The target, a bacterial acyl-CoA thioesterase or a domain of one: MGIVYHANYLKWLEIGRTELLREMGIVYVELEATGYNLPLTEVCCHYLAPARYDDFILVETGIDYLKRASIKFNYTIWDEKKEKALVEGYSIHAFTNNKGKMVRAPKEVVEKIKEYM

The starting binder, a nanobody numbered sequentially along its chain: QVQLQESGGGLVQPGGSLRLSCTASESTIRIYEMGWYRQISGKERELVARINRSGSSIDYSDSVKGRFTITRDNTKNTVYLQMNSLKRGDTAVYYCNAILLKGTNVLDIWGQGTQVTVSS

Predicted starting complex, target first:
Amino acid sequence: MGIVYHANYLKWLEIGRTELLREMGIVYVELEATGYNLPLTEVCCHYLAPARYDDFILVETGIDYLKRASIKFNYTIWDEKKEKALVEGYSIHAFTNNKGKMVRAPKEVVEKIKEYM
Amino acid sequence: QVQLQESGGGLVQPGGSLRLSCTASESTIRIYEMGWYRQISGKERELVARINRSGSSIDYSDSVKGRFTITRDNTKNTVYLQMNSLKRGDTAVYYCNAILLKGTNVLDIWGQGTQVTVSS
Repeated sequence: MGIVYHANYLKWLEIGRTELLREMGIVYVELEATGYNLPLTEVCCHYLAPARYDDFILVETGIDYLKRASIKFNYTIWDEKKEKALVEGYSIHAFTNNKGKMVRAPKEVVEKIKEYM
Repeated sequence: QVQLQESGGGLVQPGGSLRLSCTASESTIRIYEMGWYRQISGKERELVARINRSGSSIDYSDSVKGRFTITRDNTKNTVYLQMNSLKRGDTAVYYCNAILLKGTNVLDIWGQGTQVTVSS
């Protein structure tokens, strides 16, 4: 029986935050098309227990904060019954323009996140 | 409770073909990605092929390119793996994998596996 290693966790986090934003009406590709990017500035994962290939994995994603030019997501990765946390972590992202310069989060994006929260 | 049901494995001669299928049991859940992995005896489970929801992104391992084709039918929540020109080195347990979206949660689930044996 195989054990799933660290690289898969980062993929799961990315899917989680992308889908969380989509639930708010924020589509990452559309944000980029309007000249805004959301590059990762910091990520932290605390590996609490190993996951196995045939484990049922549940990734729970939320938002810790939205600041003027940044957003912080939190994550918990659970086993099937949501009884054992396998990974806990966070990621911090900056709002930037297409030249990589930090900019304020677009007003529409801020409003959508605040309505959801 | 979502489950993956695989079928289509079996015994086949070198050069032969098999078609695997995998169906997700719950029709109301959104499927982000489905794929096939295999575990050759004594080795780690490895990617064979994967496909996103729209079919616009398809990945194959180098060892199966040109011989295997992955497709999906979203109306049936099913993914297929057409395996042509099978070689003895393709003998393995083939596992279906799905990344599912349930509300804001991301689920990564596996089937129980189906044996493919290529032998003369």

The site comprises a helical stretch of the target, bearing Lys11, Trp12, Ile15, Glu19 and Glu23, and a strand running from Phe56 to Thr61, preceded by a loop containing Tyr53. The nanobody begins with its CDR3 touching both helix and strand, and CDR1 against the helix. All structures and changes in binding described here are computed, and none has been checked by experiment. Each candidate is built on the best design so far, the incumbent, and compared with it.

The first candidate has tryptophan in place of Tyr32, which rests on target Ile15, and glutamate in place of Leu107, which lies against target Phe56. By the model it is less likely to bind, and it finds no reliable position on the target. A charge beside an aromatic ring could be costly, as could extra bulk in CDR1.

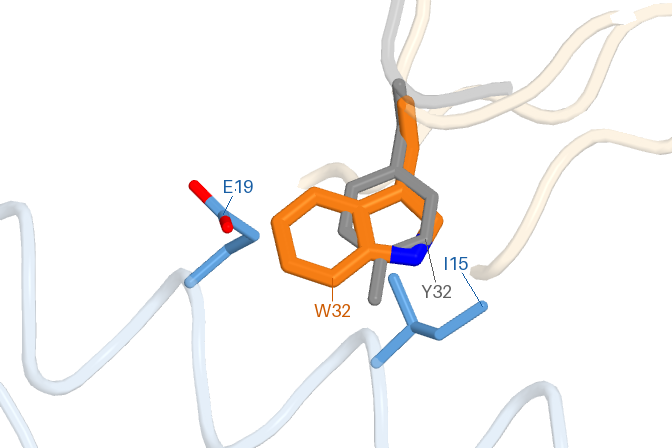
Tryptophan in place of Tyr32 near target Ile15 and Glu19, overlaid on the earlier pose, with the old side chain gray, the new one orange and target residues blue. In every panel, a dashed line is a polar contact in that particular model; the text goes by what most predictions agree on, which may be fewer bonds.

Next come lysine in place of Glu33, phenylalanine in place of Leu107 and glutamate in place of Asp108. Glu33 forms a salt bridge with target Lys11, Leu107 touches target Phe56, and Asp108 hydrogen-bonds to target Trp12 and, backbone to backbone, Ile57. Predicted binding becomes less likely, with no trustworthy pose. Charge reversal facing Lys11 is one suspect among the three.

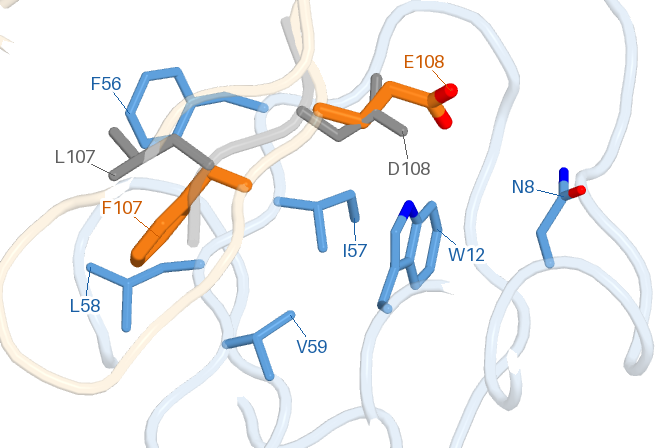
Glutamate at 108 and phenylalanine at 107, overlaid on the earlier pose near target Trp12, Phe56 and Ile57.

Another candidate puts glutamine in place of Arg30, the salt-bridge partner of target Glu19, and isoleucine in place of Val106, which contacts target Ile15 and pairs its backbone with target Val59. The model rates it more likely to bind, and it becomes the incumbent. The pose shifts: Gln30 makes no lasting contact, while Ile106 touches target Trp12, Ile15, Ile57 and Val59, now pairing with Ile57. Binder Tyr32 gains a hydrogen bond to Glu19, and Glu33 loses its salt bridge. The extra carbon at 106 may better fill the hydrophobic space between helix and strand, though neither substitution is isolated.

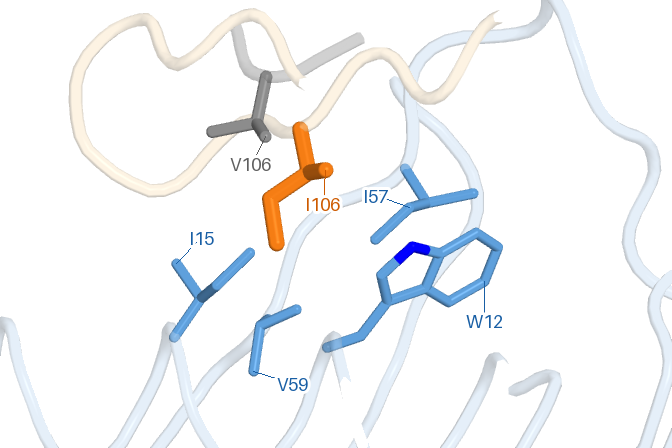
Isoleucine in place of Val106 among target Trp12, Ile15, Ile57 and Val59, with the old binder overlaid on the new pose.

Arginine in place of the idle Gln30 and valine in place of Ile106, in that hydrophobic space, are then combined with phenylalanine in place of Tyr32, which touches target Ile15 and Glu19. This candidate is far less likely to bind, by the model, and cannot be placed with confidence. It differs from the starting design only by the hydroxyl at 32, which suggests that this group helps hold the pose.

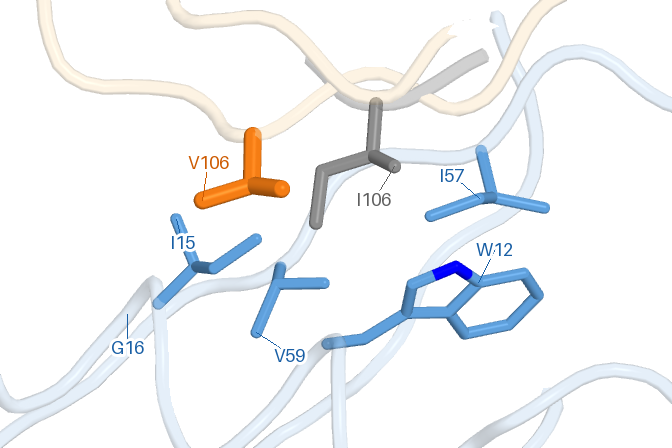
Valine in place of Ile106 near target Trp12, Ile15 and Val59.

Valine in place of Asp108 is tried alone. In the incumbent, this aspartate hydrogen-bonds to target Asn8 and Trp12, forms a salt bridge with Lys11 and pairs its backbone with Asp54. Binding is predicted to be more likely, and the substitution is kept. The pose moves again, with Val108 against target Trp12 and Ile57 and its backbone bonded to the latter. Binder Glu33 recovers its salt bridge to Lys11, while Tyr32 gives up its hydrogen bond. Valine favors an extended backbone and is easier to bury than a carboxylate, which probably outweighs the lost polar contacts.

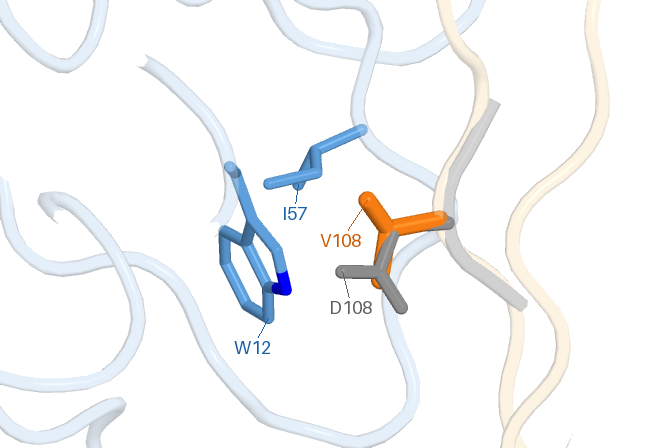
Valine in place of Asp108 beside target Trp12 and Ile57, with the old binder overlaid on the new pose.

The following candidate carries asparagine in place of Glu33, valine in place of Leu101 and tryptophan in place of Ile109. The old residues meet target Lys11, Glu19 and Phe56, respectively. The modelled chance of binding drops sharply, and no dependable pose emerges. A lost salt bridge, a shortened side chain or crowding at Phe56 could each contribute.

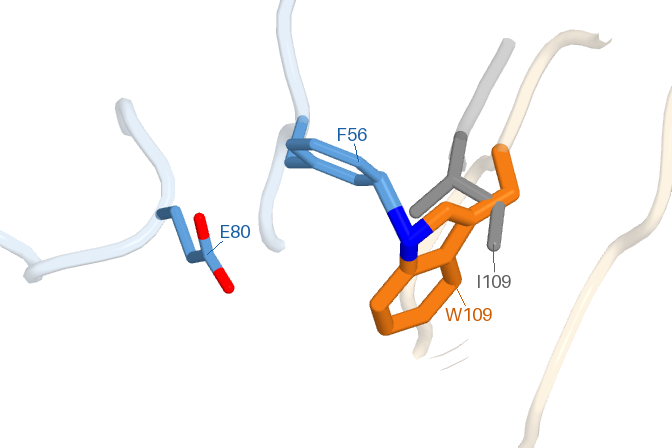
Tryptophan in place of Ile109 near target Phe56 and Glu80.

Now arginine goes in place of Gln30 and methionine in place of Lys102, neither of which has a stable partner, with alanine in place of Leu107, currently against target Leu58. The model finds this more likely to bind, so all three carry forward. Met102 and Ala107 both touch target Phe56, and binder Trp110 gains a backbone hydrogen bond to target Asp55. Arg30 makes no lasting contact. Plausibly the small alanine lets CDR3 settle along the strand while methionine covers the ring, but the credit cannot be divided.

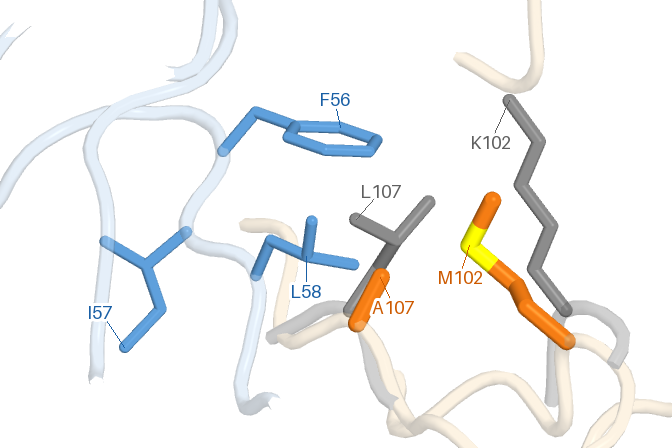
Alanine at 107 and methionine at 102 near target Phe56, Ile57 and Leu58.

Alanine in place of Gly103, which only grazes target Glu23, comes with glycine in place of Asn105, which leans on target Glu60. The pair is less likely to bind in the model. Ala103 still just brushes Glu23, Gly105 has only a faint contact with target Val59, and binder Thr104 comes away from Glu23. Moving the glycine may alter the turn at the loop's tip, besides removing a contacting side chain.

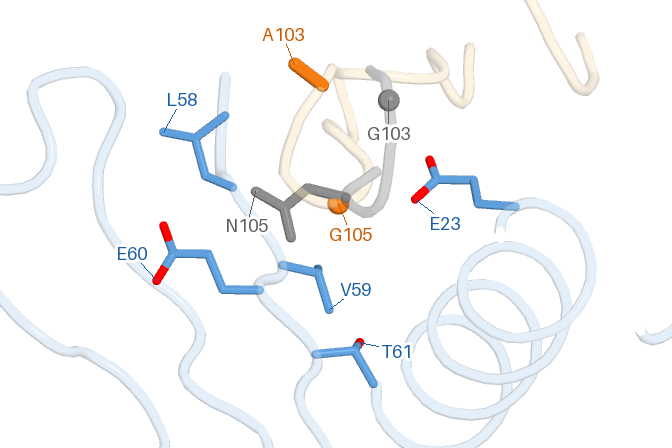
Glycine at 105 and alanine at 103 near target Glu23, Val59 and Glu60.

Valine in place of Ile109 trims a side chain that sits against target Phe56. The predicted likelihood of binding is about the same, and the incumbent stays. Valine keeps the contact, so the extra carbon seems dispensable.

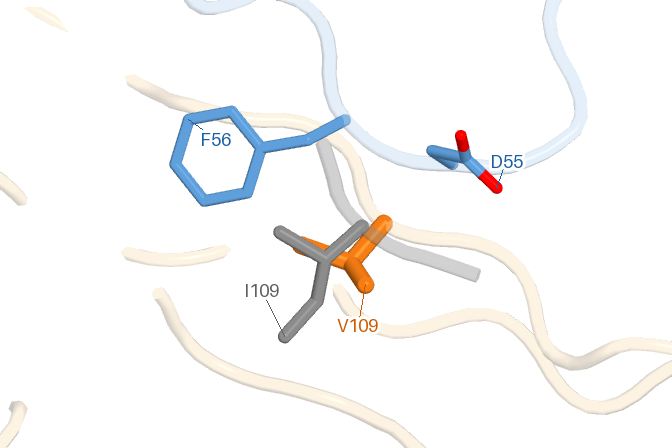
Valine in place of Ile109 beside target Asp55 and Phe56.

Three substitutions then arrive together: phenylalanine in place of Tyr32, serine in place of Ile99 and tryptophan in place of Ile106. All three old residues touch target Ile15, and Ile106 also meets Trp12, Gly16 and Val59, with its backbone paired to Val59. The model judges the candidate much less likely to bind and settles on no convincing pose. Serine offers little hydrophobic cover and tryptophan may be too large, though the causes cannot be separated.

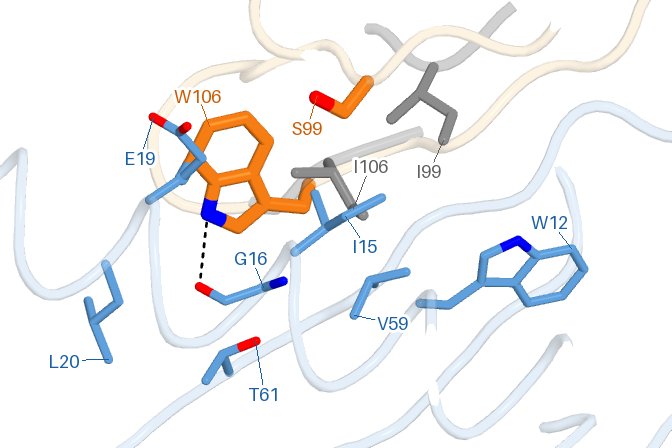
Tryptophan at 106 and serine at 99 near target Trp12, Ile15, Gly16 and Val59.

Methionine in place of Val108 lengthens the residue lying against target Trp12 and Ile57. Binding becomes far less likely, by the model. Met108 keeps the Trp12 contact and the backbone bond but loses its side-chain contact with Ile57. Binder Trp110 lets go of target Trp12 and Asp55, bonding to the backbone of Tyr53 instead. Being hydrophobic is apparently not enough here; a compact, branched shape seems to matter.

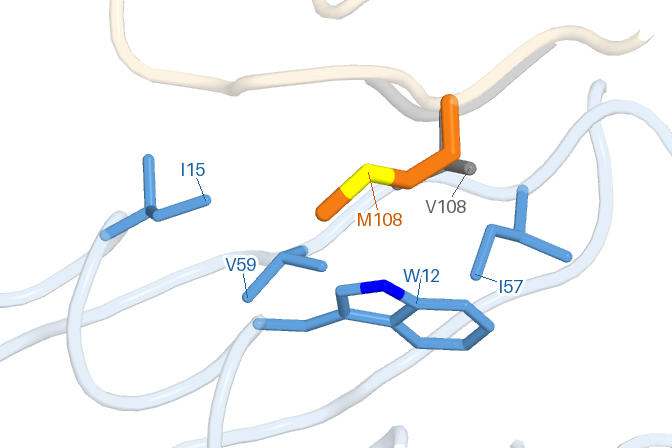
Methionine in place of Val108 near target Trp12, Ile15, Ile57 and Val59.

Glutamine in place of Ile106 puts an amide where isoleucine meets target Trp12, Ile15, Gly16 and Val59. The prediction is that it is much less likely to bind, with no well-defined pose. Burying a polar group in such nonpolar surroundings is the probable cost.

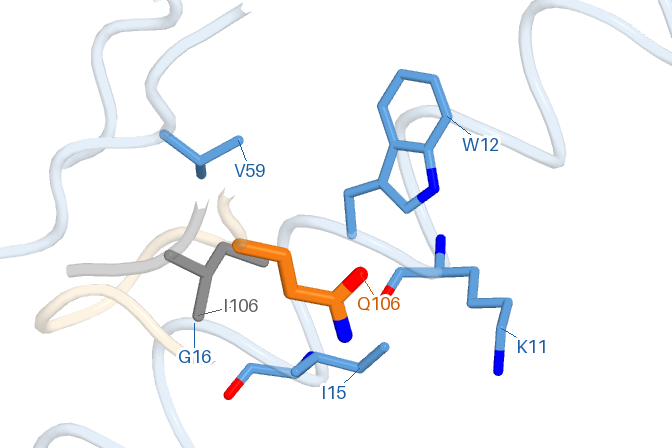
Glutamine in place of Ile106, overlaid on the earlier pose near target Trp12, Ile15, Gly16 and Val59.

A further candidate has leucine in place of Glu33, the partner of target Lys11, and aspartate in place of Asn105, next to target Glu60. It comes out far less likely to bind in the model. Leu33 touches target Ile15, but the salt bridge is gone. Asp105 gains one with target Lys82 while sitting close to the like charge of Glu60, and binder Trp110 loses its backbone bond to target Asp55. Either electrostatic penalty could outweigh the new contacts.

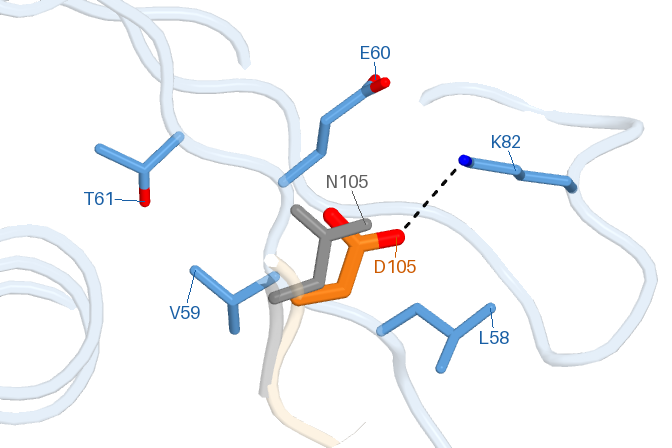
Aspartate in place of Asn105 near target Glu60 and Lys82.

Tyrosine in place of Ile106 brings a ring to the spot bounded by target Trp12, Ile15, Gly16 and Val59. Its modelled chance of binding is much lower, and its placement is unresolved. Taken with glutamine and tryptophan, this suggests a snug cavity suited to a modest aliphatic side chain.

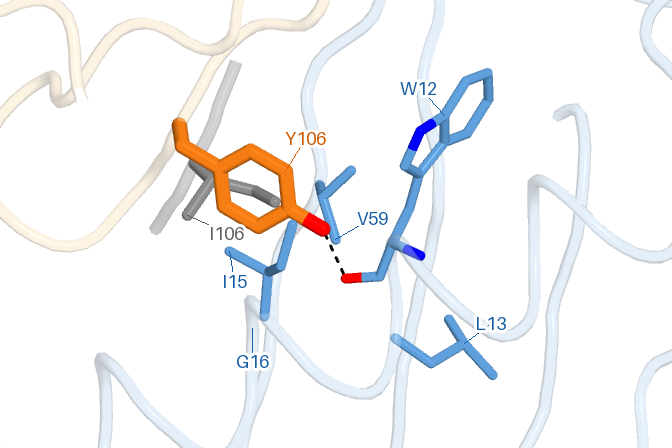
Tyrosine in place of Ile106 near target Trp12, Ile15, Gly16 and Val59.

Threonine in place of Ser54, a CDR2 residue with no regular target contact, accompanies serine in place of Thr104, which touches target Leu20 and Glu23. The model sees binding as about equally likely, and neither is kept. Thr54 remains unengaged, while residue 104 trades its packing for a backbone hydrogen bond to Glu23, perhaps an even exchange.

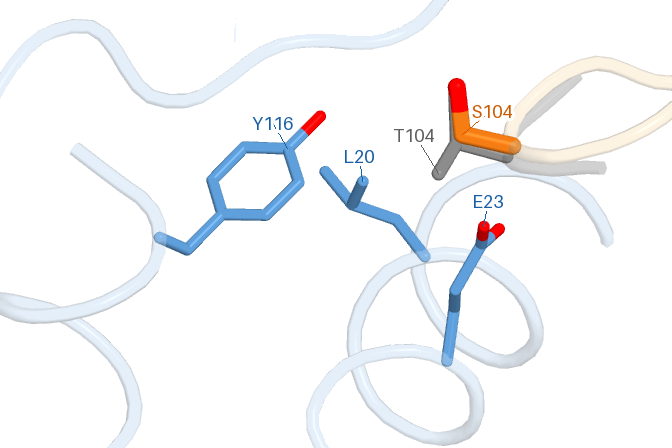
Serine in place of Thr104 near target Leu20, Glu23 and Tyr116.

Lysine in place of Gly103 sets a positive charge where glycine skims target Glu23. This candidate is predicted to be less likely to bind. The lysine forms no salt bridge and hardly reaches Glu23, while binder Thr104 loses contact with that residue and Trp110 with target Trp12. As with alanine, the turn may depend on glycine's backbone freedom.

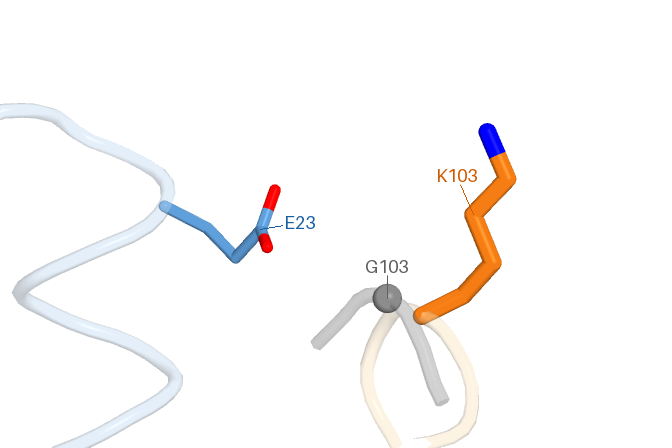
Lysine in place of Gly103 near target Glu23.

The best design overall carries Met102, Ile106, Ala107 and Val108, with position 30 back at its original arginine. By the model it is far more likely to bind than the starting design, although confidence in its interface is only moderate.

Its sequence: QVQLQESGGGLVQPGGSLRLSCTASESTIRIYEMGWYRQISGKERELVARINRSGSSIDYSDSVKGRFTITRDNTKNTVYLQMNSLKRGDTAVYYCNAILLMGTNIAVIWGQGTQVTVSS

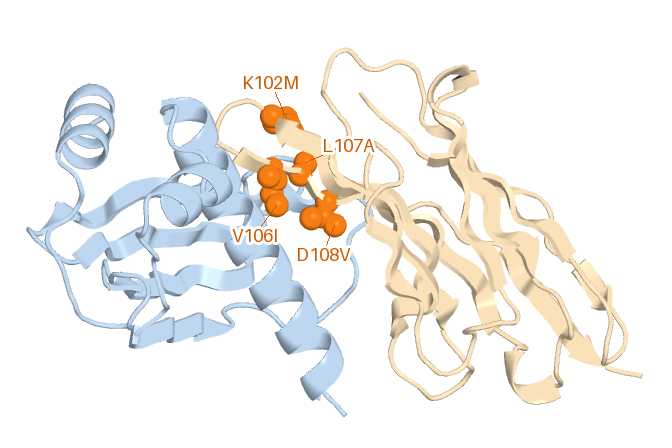
The final complex, with the target pale blue, the binder pale orange and side chains that differ from the start as orange spheres.

The predictions favor a CDR3 that runs alongside the target's strand, with backbone bonds from binder positions 106, 108 and 110 to target Val59, Ile57 and Asp55. Branched aliphatic side chains carry the interface: isoleucine at 106 between target Trp12, Ile15 and Val59, and valine at 108 against Trp12 and Ile57. Target Phe56 is best served by nonpolar neighbors, here Met102, Ala107 and either isoleucine or valine at 109. With less certainty, since they were only changed in combination, the predictions also favor binder Glu33 opposite target Lys11, and Tyr32 and Ile99 over target Ile15. They argue against polar or aromatic residues at 106, long or charged ones at 108, replacing Gly103, and probably an acid at 105 beside target Glu60.